# Side-chain changes in a minibinder against a DUF1330 domain-containing protein

Target, a bacterial DUF1330 domain-containing protein: MSKGYWIARVDVHDADGYPAYVETAKPAFERFGANFLARGGKTDAIEGPGRARNVIIEFPSFQHAVDCYNSPEYQEAVKIRQKVADGEIVIVEGI

Starting minibinder: MSKSKKKKKLRQVKSLANELLANFDPDSPIVIDMENIAAAVNRGVNKKPDKLYKDIEKTAKKLAKKFEGKPKEAMLALLKIVQ

Folding the sequences together gives this model.
């Protein structure tokens, strides 16, 4: 079965507030089988401006990735994340 | 300071920030701040606004107060580059 992926690119403008998002999101990631392949860290923006923090999360399927985002647990975390960061999340199916 | 020397110094700032990333929890405020410093260097290569240097300085001062030893020395070295 093809995996599902979150590709997230964010600029965090409130670093002190970011851990609350992480703690609030954790139950959703655990419930839907999230596997972090990239979790911030060293980045090189080869073309274009890029964003400072890049995250890649693998899920058991595209539907798991979608269900994680739409879960009540993650939607509570969205409220916190939107106060501390700007960016985008793209959900994509692997080959 | 010439454009060539400034570009070399900005690469040193990025290298120092990246070197320290592995020492901390990847979701911690300190890692977030260091990622923002590295990203600011990338933007500074294309643009050179006074705000960019001021933001790097502010973050480096904050981190220098939090640490002792090698991490503090790295942040103080970063301040010499951007001031």
């Amino acid at each position: 079965m093809s995996k599902g992926y979150w590709i997230a690119r964010v600029d965090v403008h409130d670093a002190d507030g970011y851990p609350a998002y992480v703690e609030t999101a954790k139950p959703a990631f655990e419930r839907f089988g999230a596997n972090f392949l990239a979790r911030g860290g060293k980045t090189d923006a080869i073309e274009g401006p890029g964003r400072a923090r890049n995250v890649i999360i693998e899920f058991p399927s595209f539907q798991h990735a979608v269900d994680c985002y739409n879960s009540p647990e993650y939607q509570e975390a969205v409220k916190i994340r939107q106060k501390v960061a700007d960016g985008e999340i793209v959900i994509v199916e692997g080959i | 300071m010439s454009k060539s020397k400034k570009k070399k110094k900005l690469r040193q700032v990025k290298s120092l920030a990246n070197e320290l990333l592995a020492n901390f929890d990847p979701d911690s405020p300190i890692v977030i701040d260091m990622e923002n410093i590295a990203a600011a260097v990338n933007r500074g290569v294309n643009k050179k606004p006074d705000k960019l240097y001021k933001d790097i300085e502010k973050t480096a001062k904050k981190l220098a107060k939090k640490f002792e030893g090698k991490p503090k020395e790295a942040m103080l070295a970063l301040l010499k580059i951007v001031q």

Every structure and binding outcome described here was predicted by computation, not measured.

## E35->Q and I56->T

For this mutant, predicted affinity rose sharply relative to the start. Q35, on binder helix 2, traded a salt bridge with target R53 for a hydrogen bond and packing, and still bonded to the target's G41 backbone. Binder position 56 made no lasting contact, so Q35 was the likelier contributor, though it was not tested alone. The mutant became the working design.

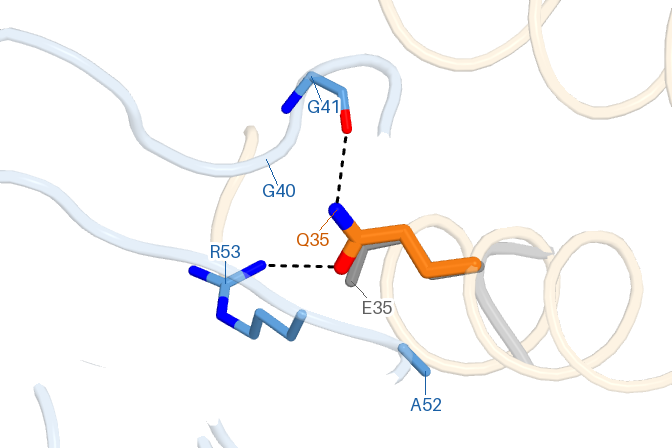
E35->Q, with the old side chain gray, the new one orange, and target G40, G41, A52 and R53 blue. Here and below, any dashes link polar atoms that lie close in one sampled model; some don't hold up in repeat predictions, and the text doesn't count them.

## L21->R, I32->V and R43->K

With these changes, the modelled complex seemed far more loosely bound than the working design. Binder L21 had rested against target G41 and K42, I32 against target V12, A15, Y18 and R53, and R43 had paired with target D11. The mutant could not be placed reliably, leaving the cause unresolved.

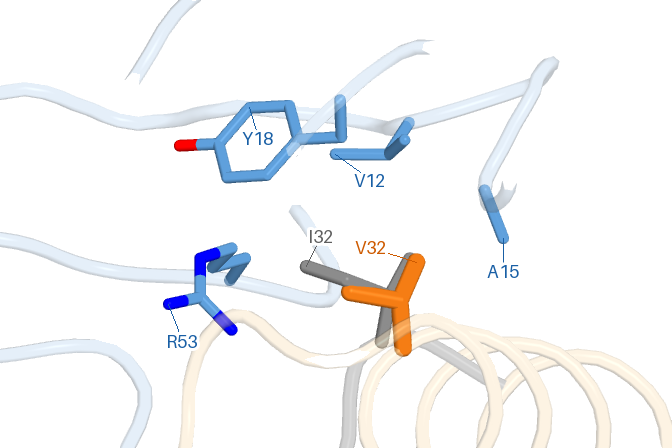
I32->V beside target V12, A15, Y18 and R53.

## P26->D and P29->T

Checked in silico, this pair looked like a downgrade. Binder D26 kept proline's contacts, while T29 left target P19 and bonded to the target's A15 backbone. Binder K14 lost its salt bridge to target D44. Removing both prolines may have made the loop and the start of helix 2 too flexible.

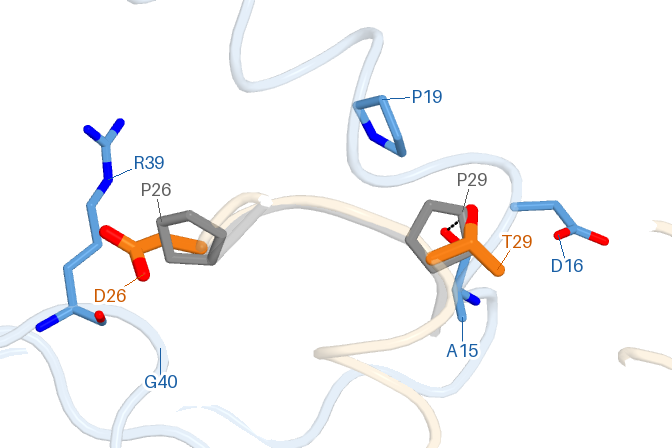
P29->T and P26->D near target A15, D16, P19 and R39.

## D27->V and A39->I

The prediction was a much worse binder. V27 still touched target V22 and R39 but could not form aspartate's salt bridges to target R39 and R53. That loss probably outweighed any benefit from binder I39 reaching target G50 and R51, though the added bulk may also have hurt.

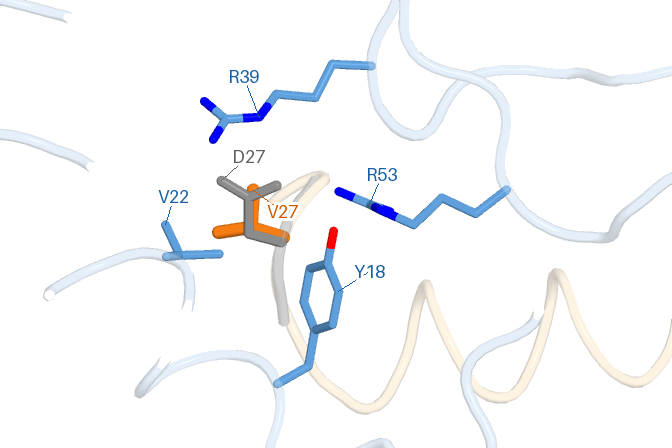
D27->V with target Y18, V22, R39 and R53.

## K14->I and N18->E

The mutant's computed grip tightened. Binder I14 gave up the salt bridge to target D44, while E18 stayed against target K42, where a negative charge plausibly suited the lysine. Binder K66 also replaced K62 as the partner of target D16. Both changes entered the working design.

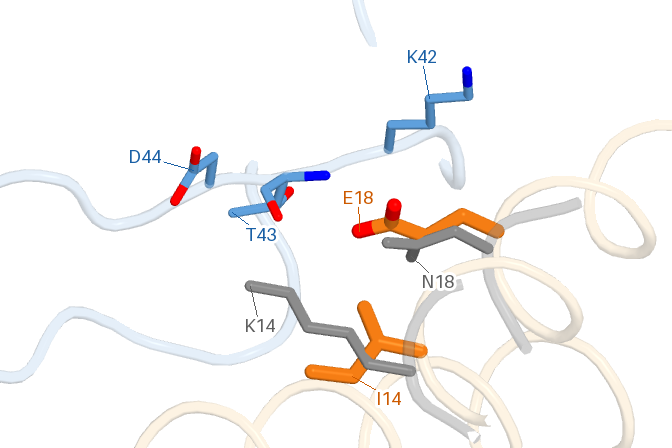
N18->E and K14->I near target K42, T43 and D44.

## P26->V and N36->Y

This mutant was predicted to bind far worse than the new working design. Binder V26 preserved proline's contacts, but Y36 lost asparagine's hydrogen bond to the target's V12 backbone and found no stable substitute. The ring was probably too large for that polar site.

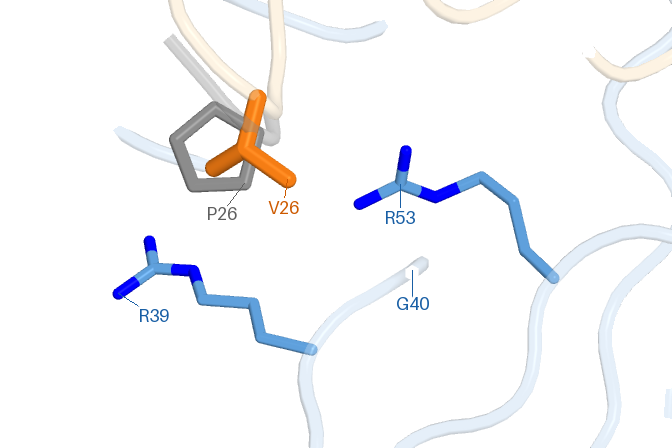
P26->V beside target R39, G40 and R53.

## E18->D and P26->Q

Modelled affinity fell. Both new side chains kept their predecessors' partners, yet binder L21, V31 and Q35 lost packing against target G41, G40 and R53, respectively. A shorter acid or a looser loop may have shifted how the binder sat.

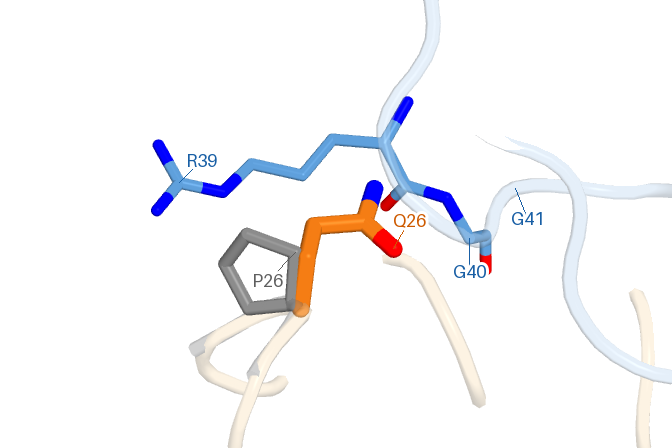
P26->Q beside target R39, G40 and G41.

## E18->Q and K66->L

The predicted complex seemed much more loosely bound. Binder Q18 only grazed target K42, and L66, on helix 3, lost the salt bridge to target D16. Each change removed a charge facing its opposite, a plausible reason for the decline.

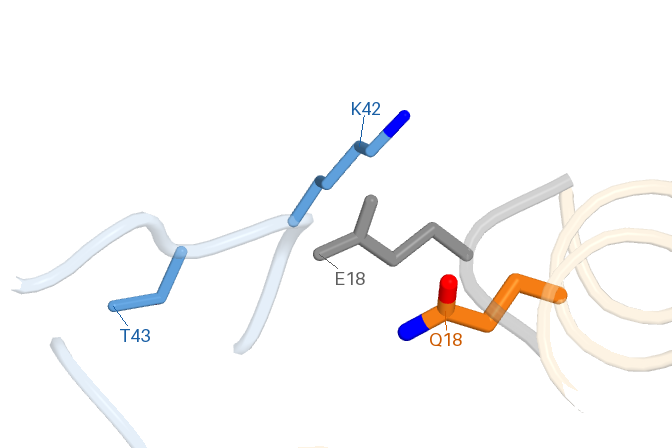
E18->Q near target K42 and T43.

## A39->L and K66->A

In silico, these looked like a large downgrade. Binder L39 reached target R51, but the nearby binder R43 lost its salt bridge to target D11, and A66 could not pair with target D16. Extra packing apparently did not repay the lost charge pairs.

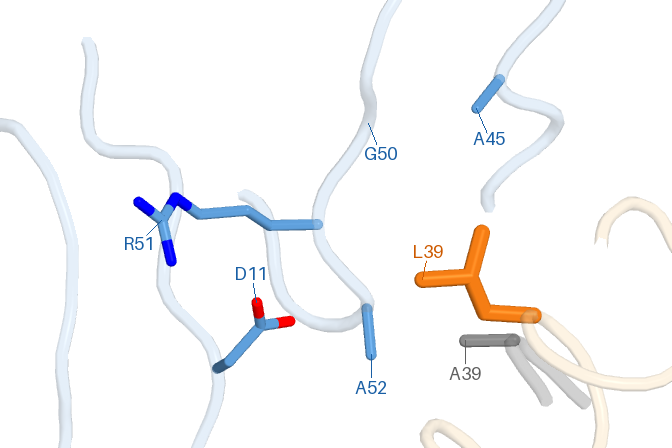
A39->L among target D11, A45, G50, R51 and A52.

## A22->S and N23->D

The computed result was essentially no change in binding. Neither position on binder helix 1 engaged the target consistently, before or after, which probably explained the tolerance. The working design was kept.

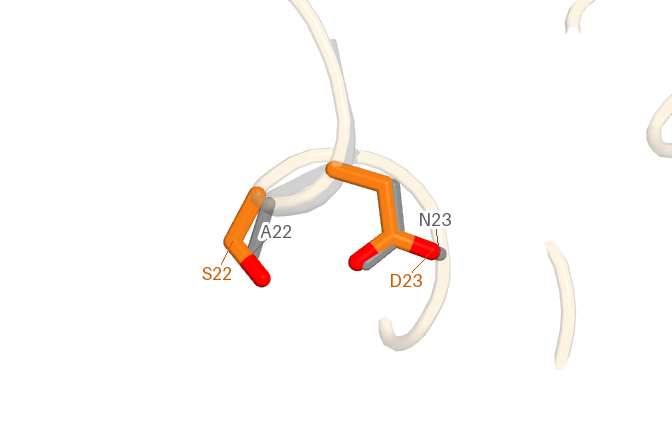
A22->S and N23->D, with no target residue close enough to draw.

## P26->E and D27->W

The modelled grip loosened greatly. Binder W27 spread over target Y18, P19, V22 and R39, while E26 took over the salt bridges to target R39 and R53. The contacts alone did not explain the drop; the acid's exact placement or proline's stiffness may have mattered.

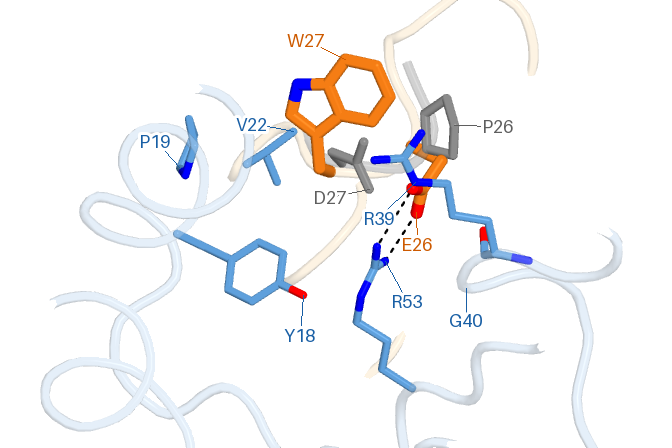
D27->W and P26->E with target Y18, P19, V22, R39 and R53.

## I32->V and R43->Q

This mutant was expected to bind far worse. The shorter binder V32 kept target V12 and A15 but no longer reached Y18 or R53. Binder Q43 lost both the salt bridge to target D11 and the hydrogen bond to the target's G50 backbone. Either change could have been costly.

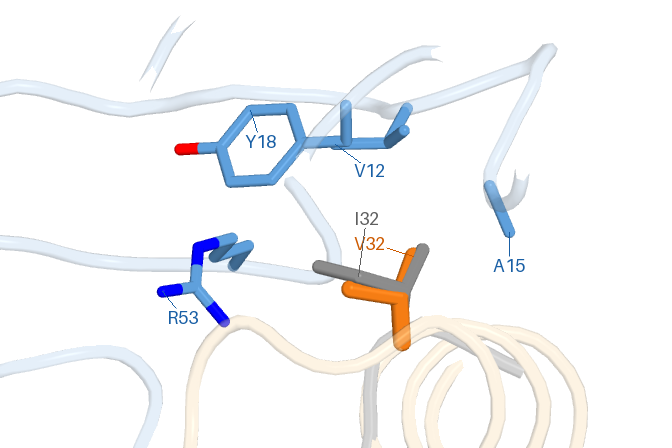
I32->V against target V12, A15, Y18 and R53.

## I14->K, I30->V and D33->E

Predicted affinity rose. The longer binder E33 settled against target A15, which aspartate had only brushed. Neither V30 nor the restored K14 held a target contact, so the added reach was the most visible explanation, though not an isolated one. All three changes joined the working design.

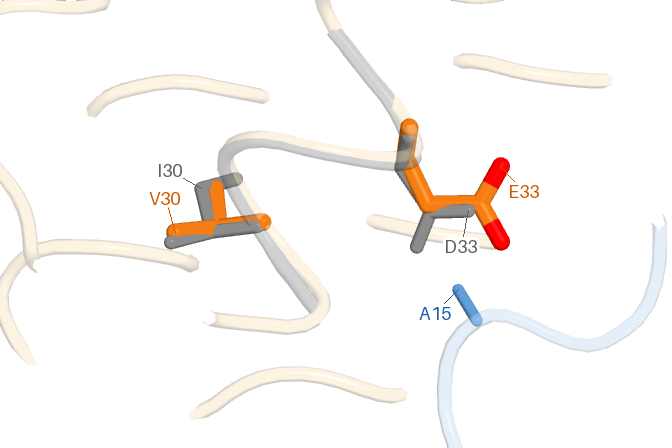
D33->E and I30->V with target A15.

## L21->Y, P29->I and V31->L

The computed complex seemed more loosely bound than the updated working design. Binder Y21 added contact with target K42, I29 with target D16, and L31 stayed on target G40. However, binder I32 and Q35 lost packing against target R53 and G40, respectively, suggesting that bulkier neighbours displaced them.

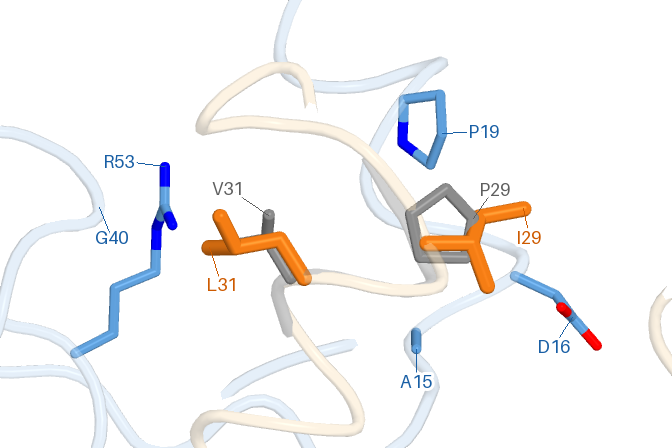
P29->I and V31->L near target A15, D16, P19 and G40.

## L21->E and A39->Y

Modelling made this pair look like a downgrade. Binder Y39 formed hydrogen bonds to the backbone of target P49, G50 and R51. Meanwhile, binder E21 scarcely met target G41, V31 and Q35 slipped off target G40, and Q35 lost its bond to target G41. A close fit over these glycines may have mattered more than the new bonds.

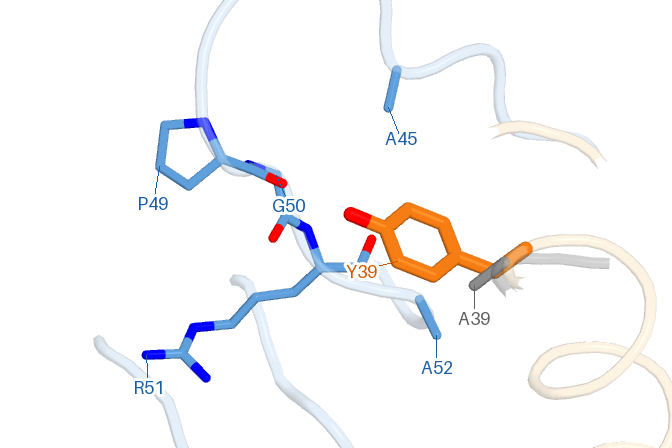
A39->Y among target A45, P49, G50, R51 and A52.

## P26->E, I32->M and N42->W

These gave a worse predicted binder. Binder E26 and M32 retained the old partners, and W42 lay against target A45 and R51. Apart from binder D27 parting from target Y18, the contacts offered little explanation.

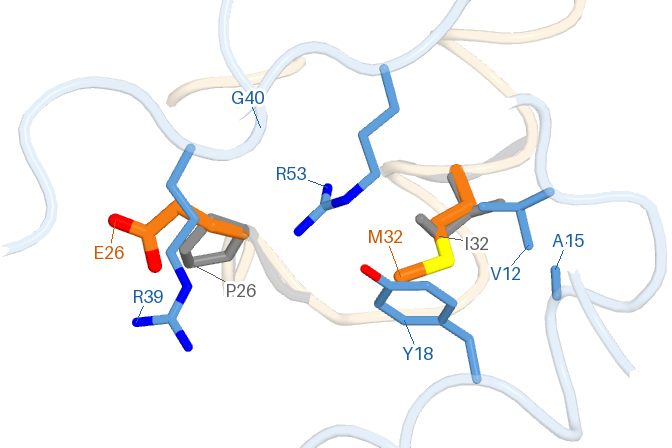
I32->M and P26->E with target V12, A15, Y18, R39 and R53.

## I32->R and A39->V

The predicted grip loosened drastically, and no dependable binding arrangement emerged. Binder I32 had occupied a largely hydrophobic patch bordered by target R53, where arginine would probably be crowded and repelled. Binder V39 also added bulk where alanine had met target A52.

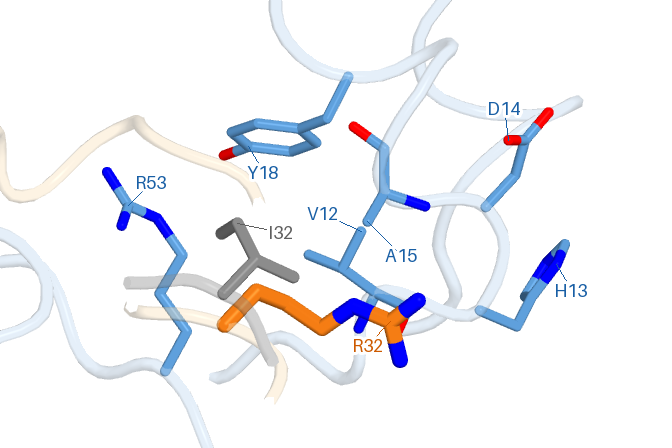
I32->R near target V12, A15, Y18 and R53.

## V31->Q and I32->D

This mutant bound far worse, according to the prediction. Binder D32 formed a salt bridge with target R53 but withdrew from target A15 and Y18, while Q31 hardly reached target G40. The new charge pair apparently could not replace nonpolar packing, and the working design stood.

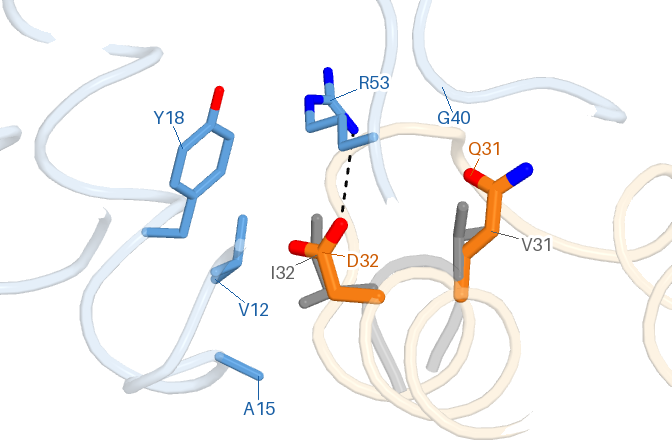
I32->D and V31->Q with target V12, A15, Y18, G40 and R53.

## The resulting design

The best design carried N18->E, I30->V, D33->E, E35->Q and I56->T. It was predicted to bind far better than the start, with a confidently modelled interface.

Final sequence: MSKSKKKKKLRQVKSLAEELLANFDPDSPVVIEMQNIAAAVNRGVNKKPDKLYKDTEKTAKKLAKKFEGKPKEAMLALLKIVQ

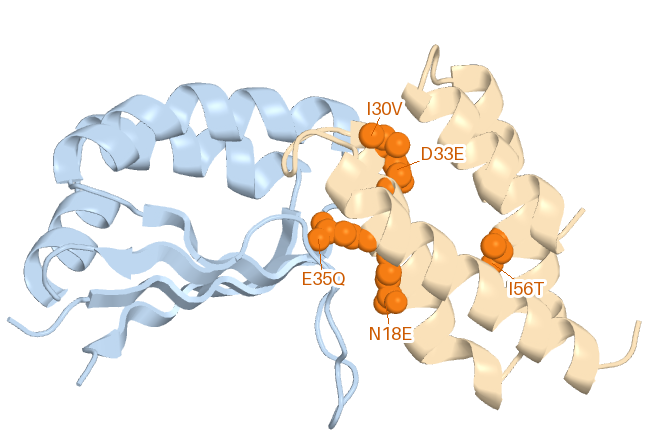
The final complex, with the target pale blue, the binder pale orange, and side chains differing from the start as orange spheres.

## What this target wants from a binder

The predictions favored an interface carried by binder helix 2 and the preceding loop, although changes always came in groups, so individual roles remain inferred. At its centre, the hydrophobic binder I32 covered target V12, A15, Y18 and R53. Amides supplied hydrogen bonds: binder Q35 to target G41 and R53, and binder N36 to target V12. Binder L21 and V31 fitted over target G41 and G40, the small A39 sat on target A52, and E33 was long enough to reach target A15.

Around this centre, the predictions favored complementary charges: binder D27 against target R39 and R53, binder R43 against target D11, binder K66 against target D16, and binder E18 beside target K42.

They disfavored mutants that removed those charges, replaced binder P26 or P29, enlarged A39, or exchanged I32 for a shorter, more flexible or charged side chain. New contacts from bulky residues repeatedly came with the loss of existing ones, and with weaker predicted binding.